The target was an HTH marR-type domain-containing protein.

Target sequence: MRRAAASENLNPTEFSILEVLFLNGKQTIHQVGESILVSSGSMTYTIDKLENRGLIYRSACPDDRRAIHLDLTELGKKQMEKIMPKHQALTSYVLGSLKNDEAERLVEMLNRVKNRAEN

Starting minibinder sequence: SSPLLRMVEALKNYGVVLIKQVAATAGDPKKQKGEAEMFEMTASLFRILGREAIKRGEAREAKRLYNELHAEVEKYPDNPVVRRLKEKFFD

A model of the two together, with the target as the first chain:
Amino acid sequence: MRRAAASENLNPTEFSILEVLFLNGKQTIHQVGESILVSSGSMTYTIDKLENRGLIYRSACPDDRRAIHLDLTELGKKQMEKIMPKHQALTSYVLGSLKNDEAERLVEMLNRVKNRAEN
Amino acid sequence: SSPLLRMVEALKNYGVVLIKQVAATAGDPKKQKGEAEMFEMTASLFRILGREAIKRGEAREAKRLYNELHAEVEKYPDNPVVRRLKEKFFD
């Protein structure tokens, strides 16, 4: 039986959930969903996948019986400790290269490429 | 809108064009692969900048742009390359 599920690649929605929990701590499912790019209906099955892989767990909210908290397991924390330095470096590189005037130039370039592609 | 959000929107608009091109080139696997690879790069950047827009308080607009790109991808459910891209970036 393979025990590699926790070390497999994460799709963007899976990573986003783990990142929010890693950076911000335990949150309700609603709070996590507000903080990420996720399609309608994707939250539940993505949470189930991450829970089945042992990376997160659900727990009841003491202050609101209808709310469900998500948090990282110890395995989830260790996984994110490995992943986050590379992700943060990439994000910082992308954001650090985009000043306001560079942002407008990027938009202009993308529009020019888009227009040629439509021809 | 903020410069960041304008970049997210430009990436969405380009992503919409690219999905149309992936679908349109189903008969030419080499060209289709090139369009799909360009979409992967565009969608990756879109998600990085979109998440930053959310962190900066522009979640409603970032989510709207995400939903618009997702809706375009859903127009081609029978295209296996588009389906793979949908699974990677929206599922």
């Amino acid at each position: 039986m393979r025990r590699a599920a926790a070390s497999e690649n994460l799709n963007p929605t899976e990573f986003s959930i783990l990142e929010v929990l890693f950076l911000n701590g335990k949150q309700t499912i609603h709070q996590v969903g507000e903080s990420i790019l996720v399609s309608s209906g994707s939250m539940t099955y993505t949470i189930d996948k991450l829970e089945n892989r042992g990376l997160i767990y659900r727990s009841a909210c003491p202050d609101d019986r209808r709310a469900i908290h998500l948090d990282l397991t110890e395995l989830g924390k260790k996984q994110m400790e490995k992943i986050m330095p590379k992700h943060q470096a990439l994000t910082s590189y992308v954001l650090g290269s985009l000043k306001n005037d560079e942002a407008e130039r990027l938009v202009e370039m993308l529009n020019r490429v888009k227009n040629r592609a439509e021809n | 809108s903020s410069p960041l959000l304008r970049m997210v929107e430009a990436l969405k608009n380009y992503g919409v064009v690219l999905i149309k091109q992936v679908a349109a080139t189903a008969g030419d696997p080499k060209k289709q692969k090139g369009e799909a690879e360009m979409f992967e790069m565009t969608a990756s950047l879109f998600r990085i900048l979109g998440r930053e827009a959310i962190k900066r308080g522009e979640a409603r607009e970032a989510k709207r742009l995400y939903n618009e790109l997702h809706a375009e991808v859903e127009k081609y459910p029978d295209n296996p390359v588009v389906r793979r891209l949908k699974e990677k970036f929206f599922d």

All structures and binding effects described here were computed, not measured.

## Candidate 1: position 89

Binder Phe89, in helix 4, lay at the edge of target Pro12 and was changed to Asn. Predicted binding was essentially unchanged, and the starting design remained the running best. Asn89 made no lasting target contact, suggesting that the aromatic ring had contributed little.

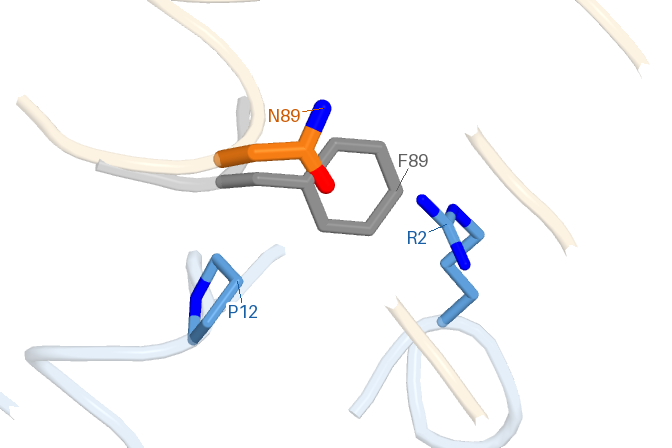
Phe89 to Asn near target Arg2 and Pro12, with the old side chain in gray, the new one in orange and target residues in blue. Throughout, dashed lines are the polar contacts of just the one model drawn; the description keeps to bonds found in a majority of the models.

## Candidate 2: position 63

The swap was Lys63 to Thr, in helix 3. The lysine had hydrogen-bonded to the backbone of target Gly33 and Ile36 and rested against Glu34. This candidate underperformed in silico and was dropped. Thr63 only grazed target Ile36 and Leu37, probably being too short to replace the lysine's bonds.

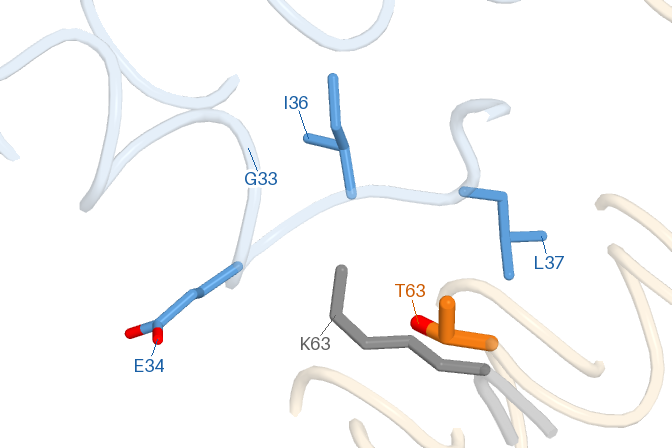
Lys63 to Thr beside target Gly33, Glu34, Ile36 and Leu37.

## Candidate 3: positions 14, 47, 62 and 63

This candidate combined Tyr14 to Arg, Arg47 to Lys, Ala62 to Met and Lys63 to Gly. Tyr14 had leaned on target Val113 and Lys114, Arg47 had engaged target Pro12 and Leu37, Ala62 had skirted that same leucine, and Lys63 had supplied its backbone bonds.

Predicted binding was far weaker, and the set was discarded. The binder could not be placed reliably on the target, so no contacts were available to explain the loss.

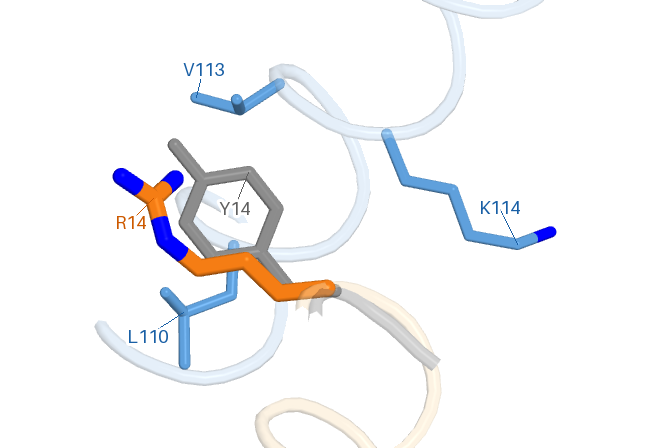
Tyr14 to Arg with target Leu110, Val113 and Lys114.

## Candidate 4: positions 6, 45, 54 and 91

The swaps were Arg6 to Glu, Leu45 to Ile, Ile54 to Leu and Asp91 to Ser. On the target, the old residues had respectively contacted Glu104 through a salt bridge, Val94, the Ser35–Leu37 stretch and the Asn11 backbone.

Together they were predicted to impair binding, and none was kept. Glu6 lost the salt bridge and Ile45 eased off target Val94, whereas Leu54 preserved its packing and Ser91 hydrogen-bonded to target Asn11 and Thr13. Charge repulsion or looser packing may have contributed, but neither was isolated.

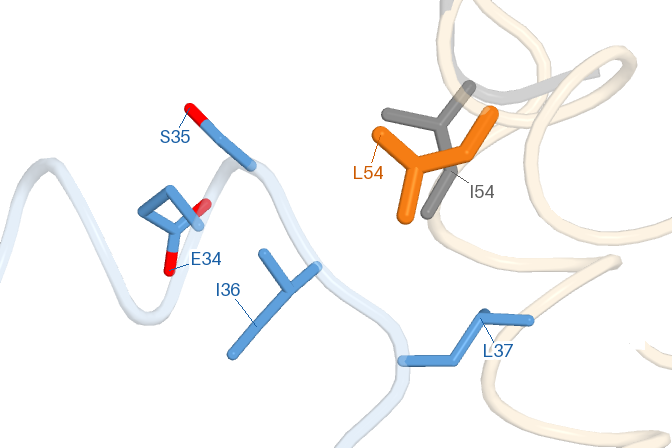
Ile54 to Leu against target Glu34, Ser35, Ile36 and Leu37.

## Candidate 5: position 3

Early in helix 1, binder Pro3, which brushed target Asn100, was changed to Ser. The swap was predicted to be harmless but was not carried forward. Ser3 made only glancing contact with target Ala103 and Glu104, consistent with a peripheral position.

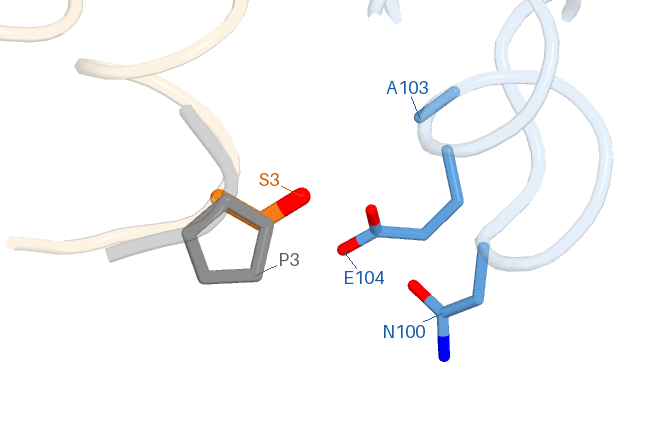
Pro3 to Ser near target Asn100, Ala103 and Glu104.

## Candidate 6: positions 47 and 51

Helix 2 received Arg47 to Leu and Arg51 to Gln. Arg47 had lain against target Pro12 and hydrogen-bonded to the Leu37 backbone, while Arg51 had formed a salt bridge with target Glu19.

The pair was predicted to boost binding and gave the new running best. Leu47 still covered target Pro12, and Gln51 hydrogen-bonded to the backbone of target Ser35. Leucine plausibly suited the nonpolar proline ring, and a neutral amide the exposed backbone, although their effects could not be separated.

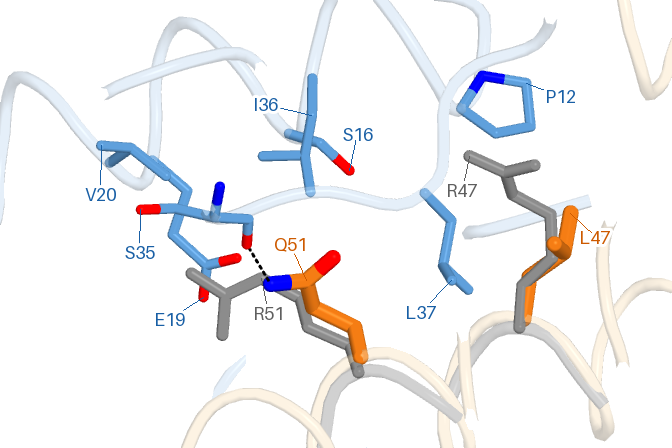
Arg47 to Leu and Arg51 to Gln among target residues including Pro12, Glu19, Ser35 and Leu37.

## Candidate 7: position 54

Binder Ile54, which nestled against target Ser35, Ile36 and Leu37 from helix 2, was changed to Ser. Predicted binding was weaker, so the isoleucine stayed. Ser54 hydrogen-bonded to the backbone of target Ser35, but this apparently did not repay the loss of nonpolar packing.

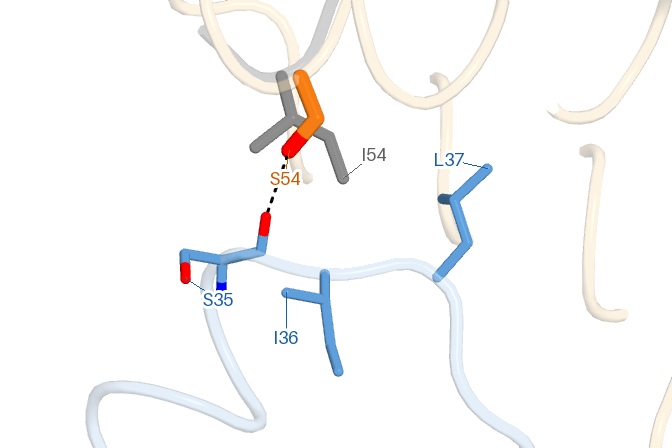
Ile54 to Ser beside target Ser35, Ile36 and Leu37.

## Candidate 8: positions 7, 48, 51 and 91

Met7 to Phe was combined with Ile48 to Glu, Gln51 to Phe and Asp91 to Gln. Met7 had sat against target Leu98, Ala103 and Val107, and Ile48 had skimmed target Leu90 and Thr91. Gln51 and Asp91 had hydrogen-bonded to target Ser35 and Asn11, respectively.

The candidate underperformed severely in silico and was rejected. Phe7 met target Leu98, Leu106 and Val107, Glu48 bonded to target His87, and Gln91 reached target Tyr45. Phe51 traded its hydrogen bond for packing around target Glu19 and Val20. Binder Ala10, Leu45 and Lys63 all lost contacts, so the new rings or the added charge may have shifted the binder.

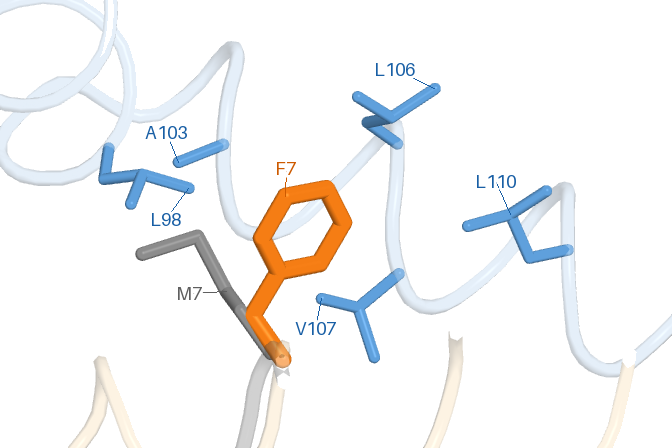
Met7 to Phe among target Leu98, Ala103, Leu106, Val107 and Leu110.

## Candidate 9: position 63

Binder Lys63, the hydrogen-bond donor to the backbone of target Gly33 and Ile36, was changed to Glu. This was predicted to diminish binding sharply, and the lysine was retained. Glu63 kept only a faint contact with target Leu37. A carboxylate cannot donate to backbone carbonyls and was probably also repelled by target Glu34, which would explain a heavier penalty than with threonine.

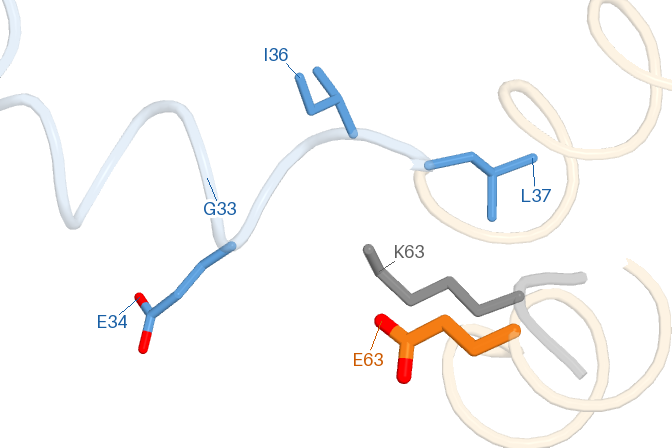
Lys63 to Glu with target Gly33, Glu34, Ile36 and Leu37.

## Candidate 10: position 7

The swap was Met7 to Val, in helix 1, where the methionine had contacted target Leu98, Ala103 and Val107. Predicted binding was stronger, and this became the running best. Val7 settled against target Ala103 and Leu106, while farther along the helix Tyr14 and Gln21 gained packing with target Lys114 and Ala117, respectively. A compact nonpolar side chain may have let the helix seat more comfortably.

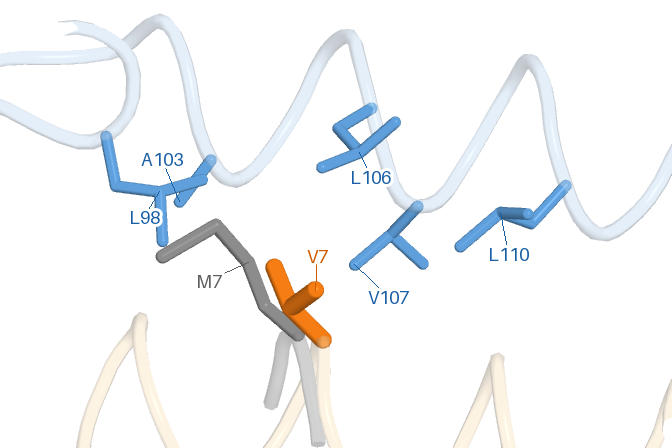
Met7 to Val among target Leu98, Ala103, Leu106, Val107 and Leu110.

## Candidate 11: positions 13 and 91

Asn13 to Asp was paired with Asp91 to Gln. Asn13 had rested on target Lys114, and the terminal Asp91 had hovered near target Asn11, Thr13, Ser42 and Thr46. Predicted binding stayed level, leaving the running best in place. Asp13 scarcely reached target Lys114 despite their opposite charges, and Gln91 remained loosely engaged, so neither seemed to add a firm interaction.

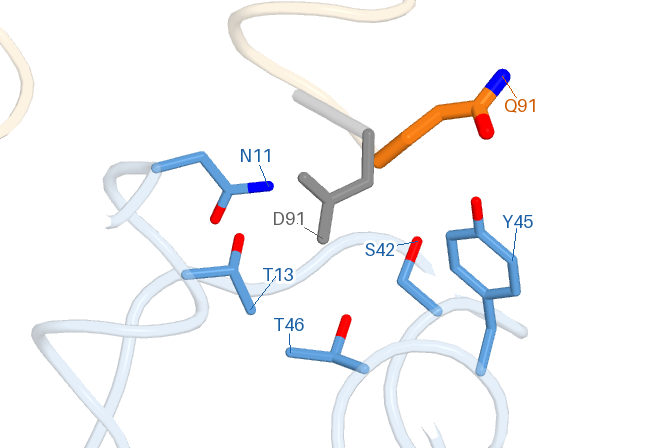
Asp91 to Gln near target Asn11, Thr13, Ser42, Tyr45 and Thr46.

## Candidate 12: positions 48, 59, 70 and 91

The swaps were Ile48 to Leu, Ala59 to Lys, His70 to Val and Asp91 to Gln. Ala59 had lacked a stable partner, and the others had made marginal contacts: Ile48 with target Leu90 and Thr91, His70 with target Ser39, and Asp91 around target Asn11.

This candidate outperformed the running best in silico, and all four swaps were carried forward. Leu48 fitted against target Met1 and Val94, and the Gln91 backbone hydrogen-bonded to target Asn11. Lys59 and Val70 only brushed target Glu34 and Ser39, respectively. Better nonpolar packing by Leu48 was a plausible but unisolated cause.

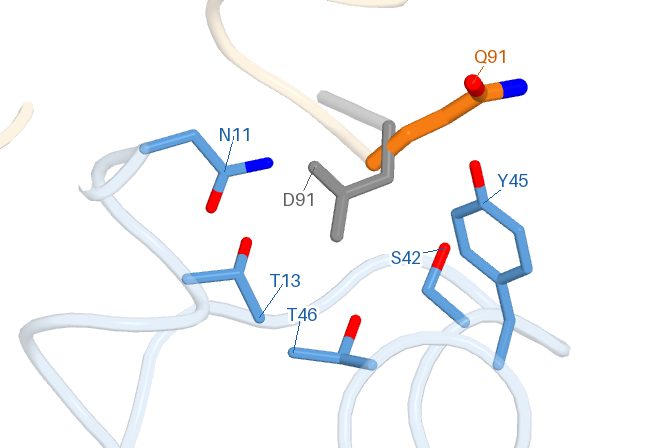
Asp91 to Gln with target Asn11, Thr13, Ser42, Tyr45 and Thr46.

## Candidate 13: position 6

Binder Arg6, the helix 1 salt-bridge partner of target Glu104, was changed to Lys. The swap was predicted to be harmless, though it was not adopted. Lys6 lost the bridge and merely grazed target Val107, implying that the ion pair was dispensable, at least while the position stayed positive.

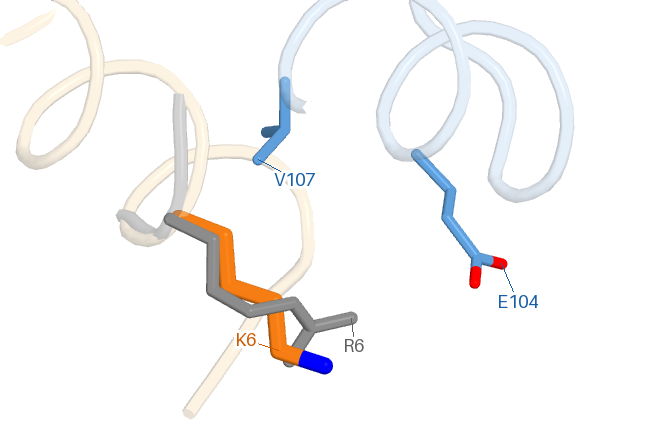
Arg6 to Lys beside target Glu104 and Val107.

## Candidate 14: position 59

In helix 3, binder Lys59, in light contact with target Glu34, was returned to Ala. No appreciable change in binding was predicted, and the running best kept its lysine. Ala59 had no persistent target contact, which suggested that the gain in candidate 12 had come mainly from the other swaps.

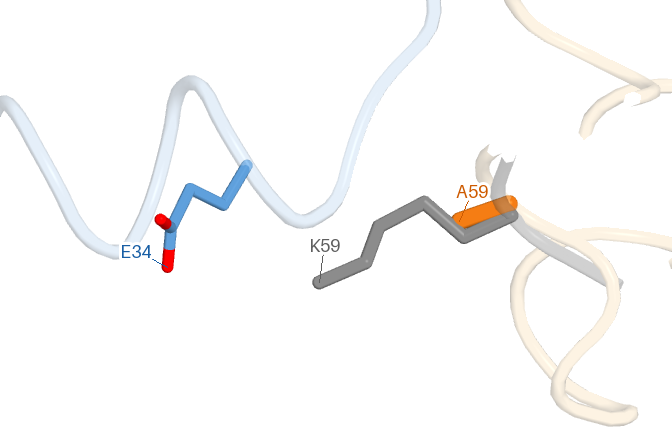
Lys59 to Ala near target Glu34.

## Candidate 15: positions 10 and 62

This candidate carried Ala10 to Lys and Ala62 to Tyr. Ala10 had been tucked against target Val107 and Leu110, while Ala62 had lain at the fringe of target Leu37.

The pair was predicted to be very harmful and was dropped. Tyr62 gained packing with target Leu37, but Lys10 only skimmed target Glu104 and Val107, and binder Leu11 and Asn13 lost their contacts. A long, charged side chain at a snug nonpolar site probably displaced helix 1, although the tyrosine may also have contributed.

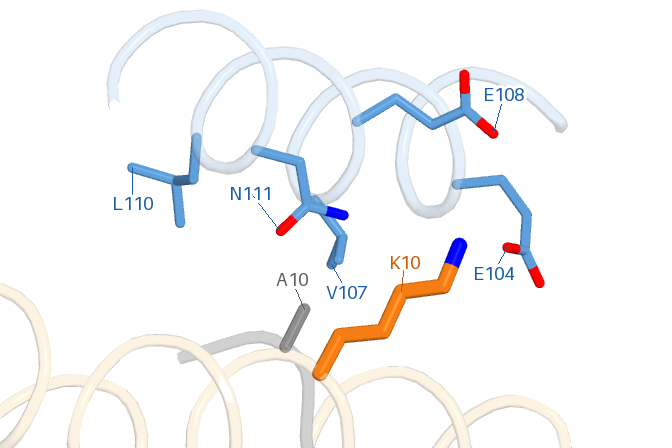
Ala10 to Lys among target Glu104, Val107, Glu108, Leu110 and Asn111.

## Candidate 16: positions 7, 44, 48 and 91

The swaps were Val7 to Phe, Ser44 to Asp, Leu48 to Lys and Gln91 to Thr. Val7 had contacted target Ala103 and Leu106, Ser44 had grazed target Met1, Leu48 had covered target Met1 and Val94, and Gln91 had bonded to target Asn11.

Predicted binding was much weaker, and the running best stood. Phe7 touched a wider nonpolar patch, but binder Leu11, Tyr14 and Val17 each lost a contact. Asp44 found no partner, Lys48 moved to target His87, and Thr91 kept the backbone bond. As in candidate 8, bulk at position 7 came with charge at position 48, and either could have disturbed the fit.

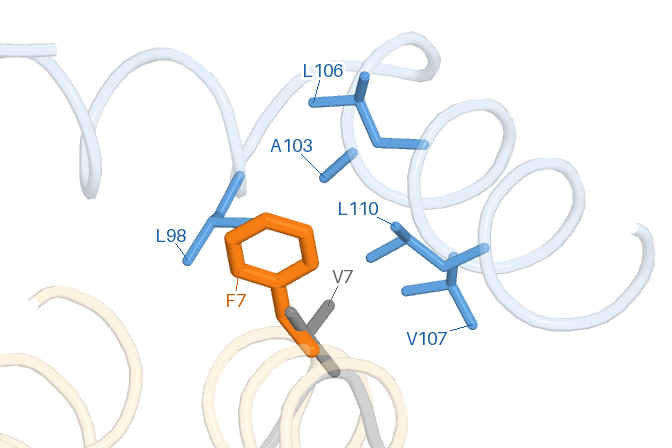
Val7 to Phe among target Leu98, Ala103, Leu106, Val107 and Leu110.

## Candidate 17: positions 49 and 89

Leu49 to Val was paired with Phe89 to Gln. From helix 2, Leu49 had pressed against target Val94 and Leu98, whereas Phe89 had only bordered target Pro12 and Thr13.

The swaps were predicted to impair binding and were not kept. Val49 retained just a slight contact with target Leu95, and Gln89 stayed at the edge of target Pro12. Since an amide at position 89 had been tolerated in candidate 1, the shorter reach of Val49 was the likelier cause.

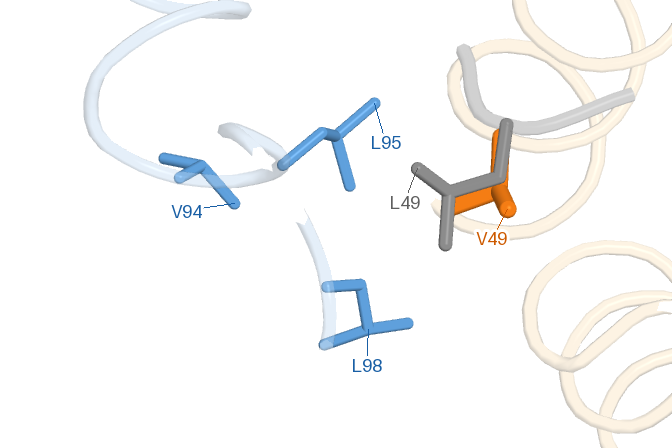
Leu49 to Val beside target Val94, Leu95 and Leu98.

## Candidate 18: positions 14, 47, 88 and 91

This candidate combined Tyr14 to Leu, Leu47 to Gln, Lys88 to Glu and Gln91 to Leu. Tyr14 had lain across target Val113 and Lys114, and the other three had clustered around target Asn11 and Pro12, Lys88 only loosely.

It underperformed in silico and was set aside. All four positions kept their partners, and Leu91 added target Tyr45, though binder Leu49 lost touch with target Leu98. These contacts did not clearly explain the result.

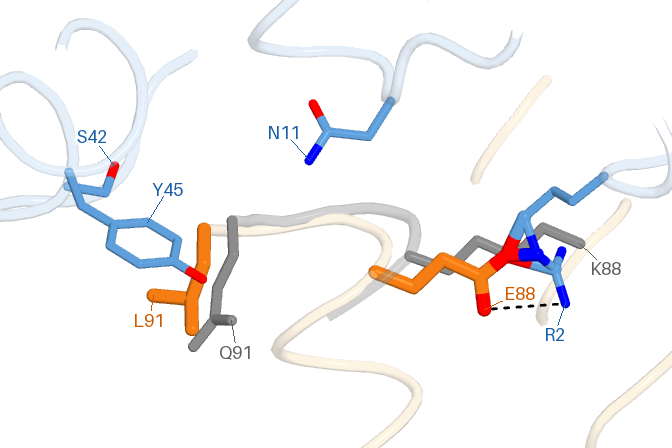
Gln91 to Leu and Lys88 to Glu near target Arg2, Asn11, Ser42 and Tyr45.

## Overall best and target preferences

Candidate 12 was the overall best, with far stronger predicted binding than the starting design. It carried Met7 to Val, Arg47 to Leu, Ile48 to Leu, Arg51 to Gln, Ala59 to Lys, His70 to Val and Asp91 to Gln.

Final sequence: SSPLLRVVEALKNYGVVLIKQVAATAGDPKKQKGEAEMFEMTASLFLLLGQEAIKRGEKREAKRLYNELVAEVEKYPDNPVVRRLKEKFFQ

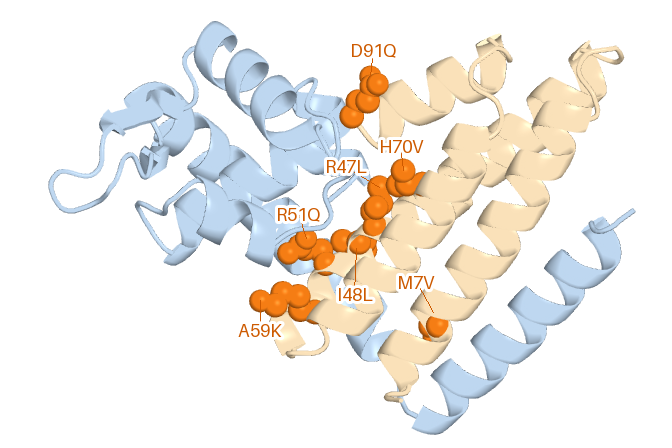
The final complex, with the target in pale blue, the binder in pale orange and side chains that differ from the start as orange spheres.

Along the target's helical surface from Val94 to Ala117, the predictions favored nonpolar side chains of matched size. Binder helix 1 did best with compact Val7 and Ala10, alongside packing from Leu11, Tyr14 and Val17, while helix 2 did best with leucines at positions 48 and 49.

At target Gly33 to Ser39, they favored backbone hydrogen bonds supported by packing. The clearest preferences were for a long, positive donor at binder position 63 and a nonpolar side chain at 54. Binder Gln51 and Tyr66 added further bonds to this backbone, and Leu47 covered target Pro12. Binder positions 3, 59 and 89 appeared tolerant, and position 6 accepted either Arg or Lys.

The predictions argued against a short or acidic residue at binder position 63 and a small polar one at 54. With less certainty, because the swaps came in groups, they also disfavored an aromatic ring at 7, a long charged residue at 10, either charge at 48 and a shorter side chain at 49.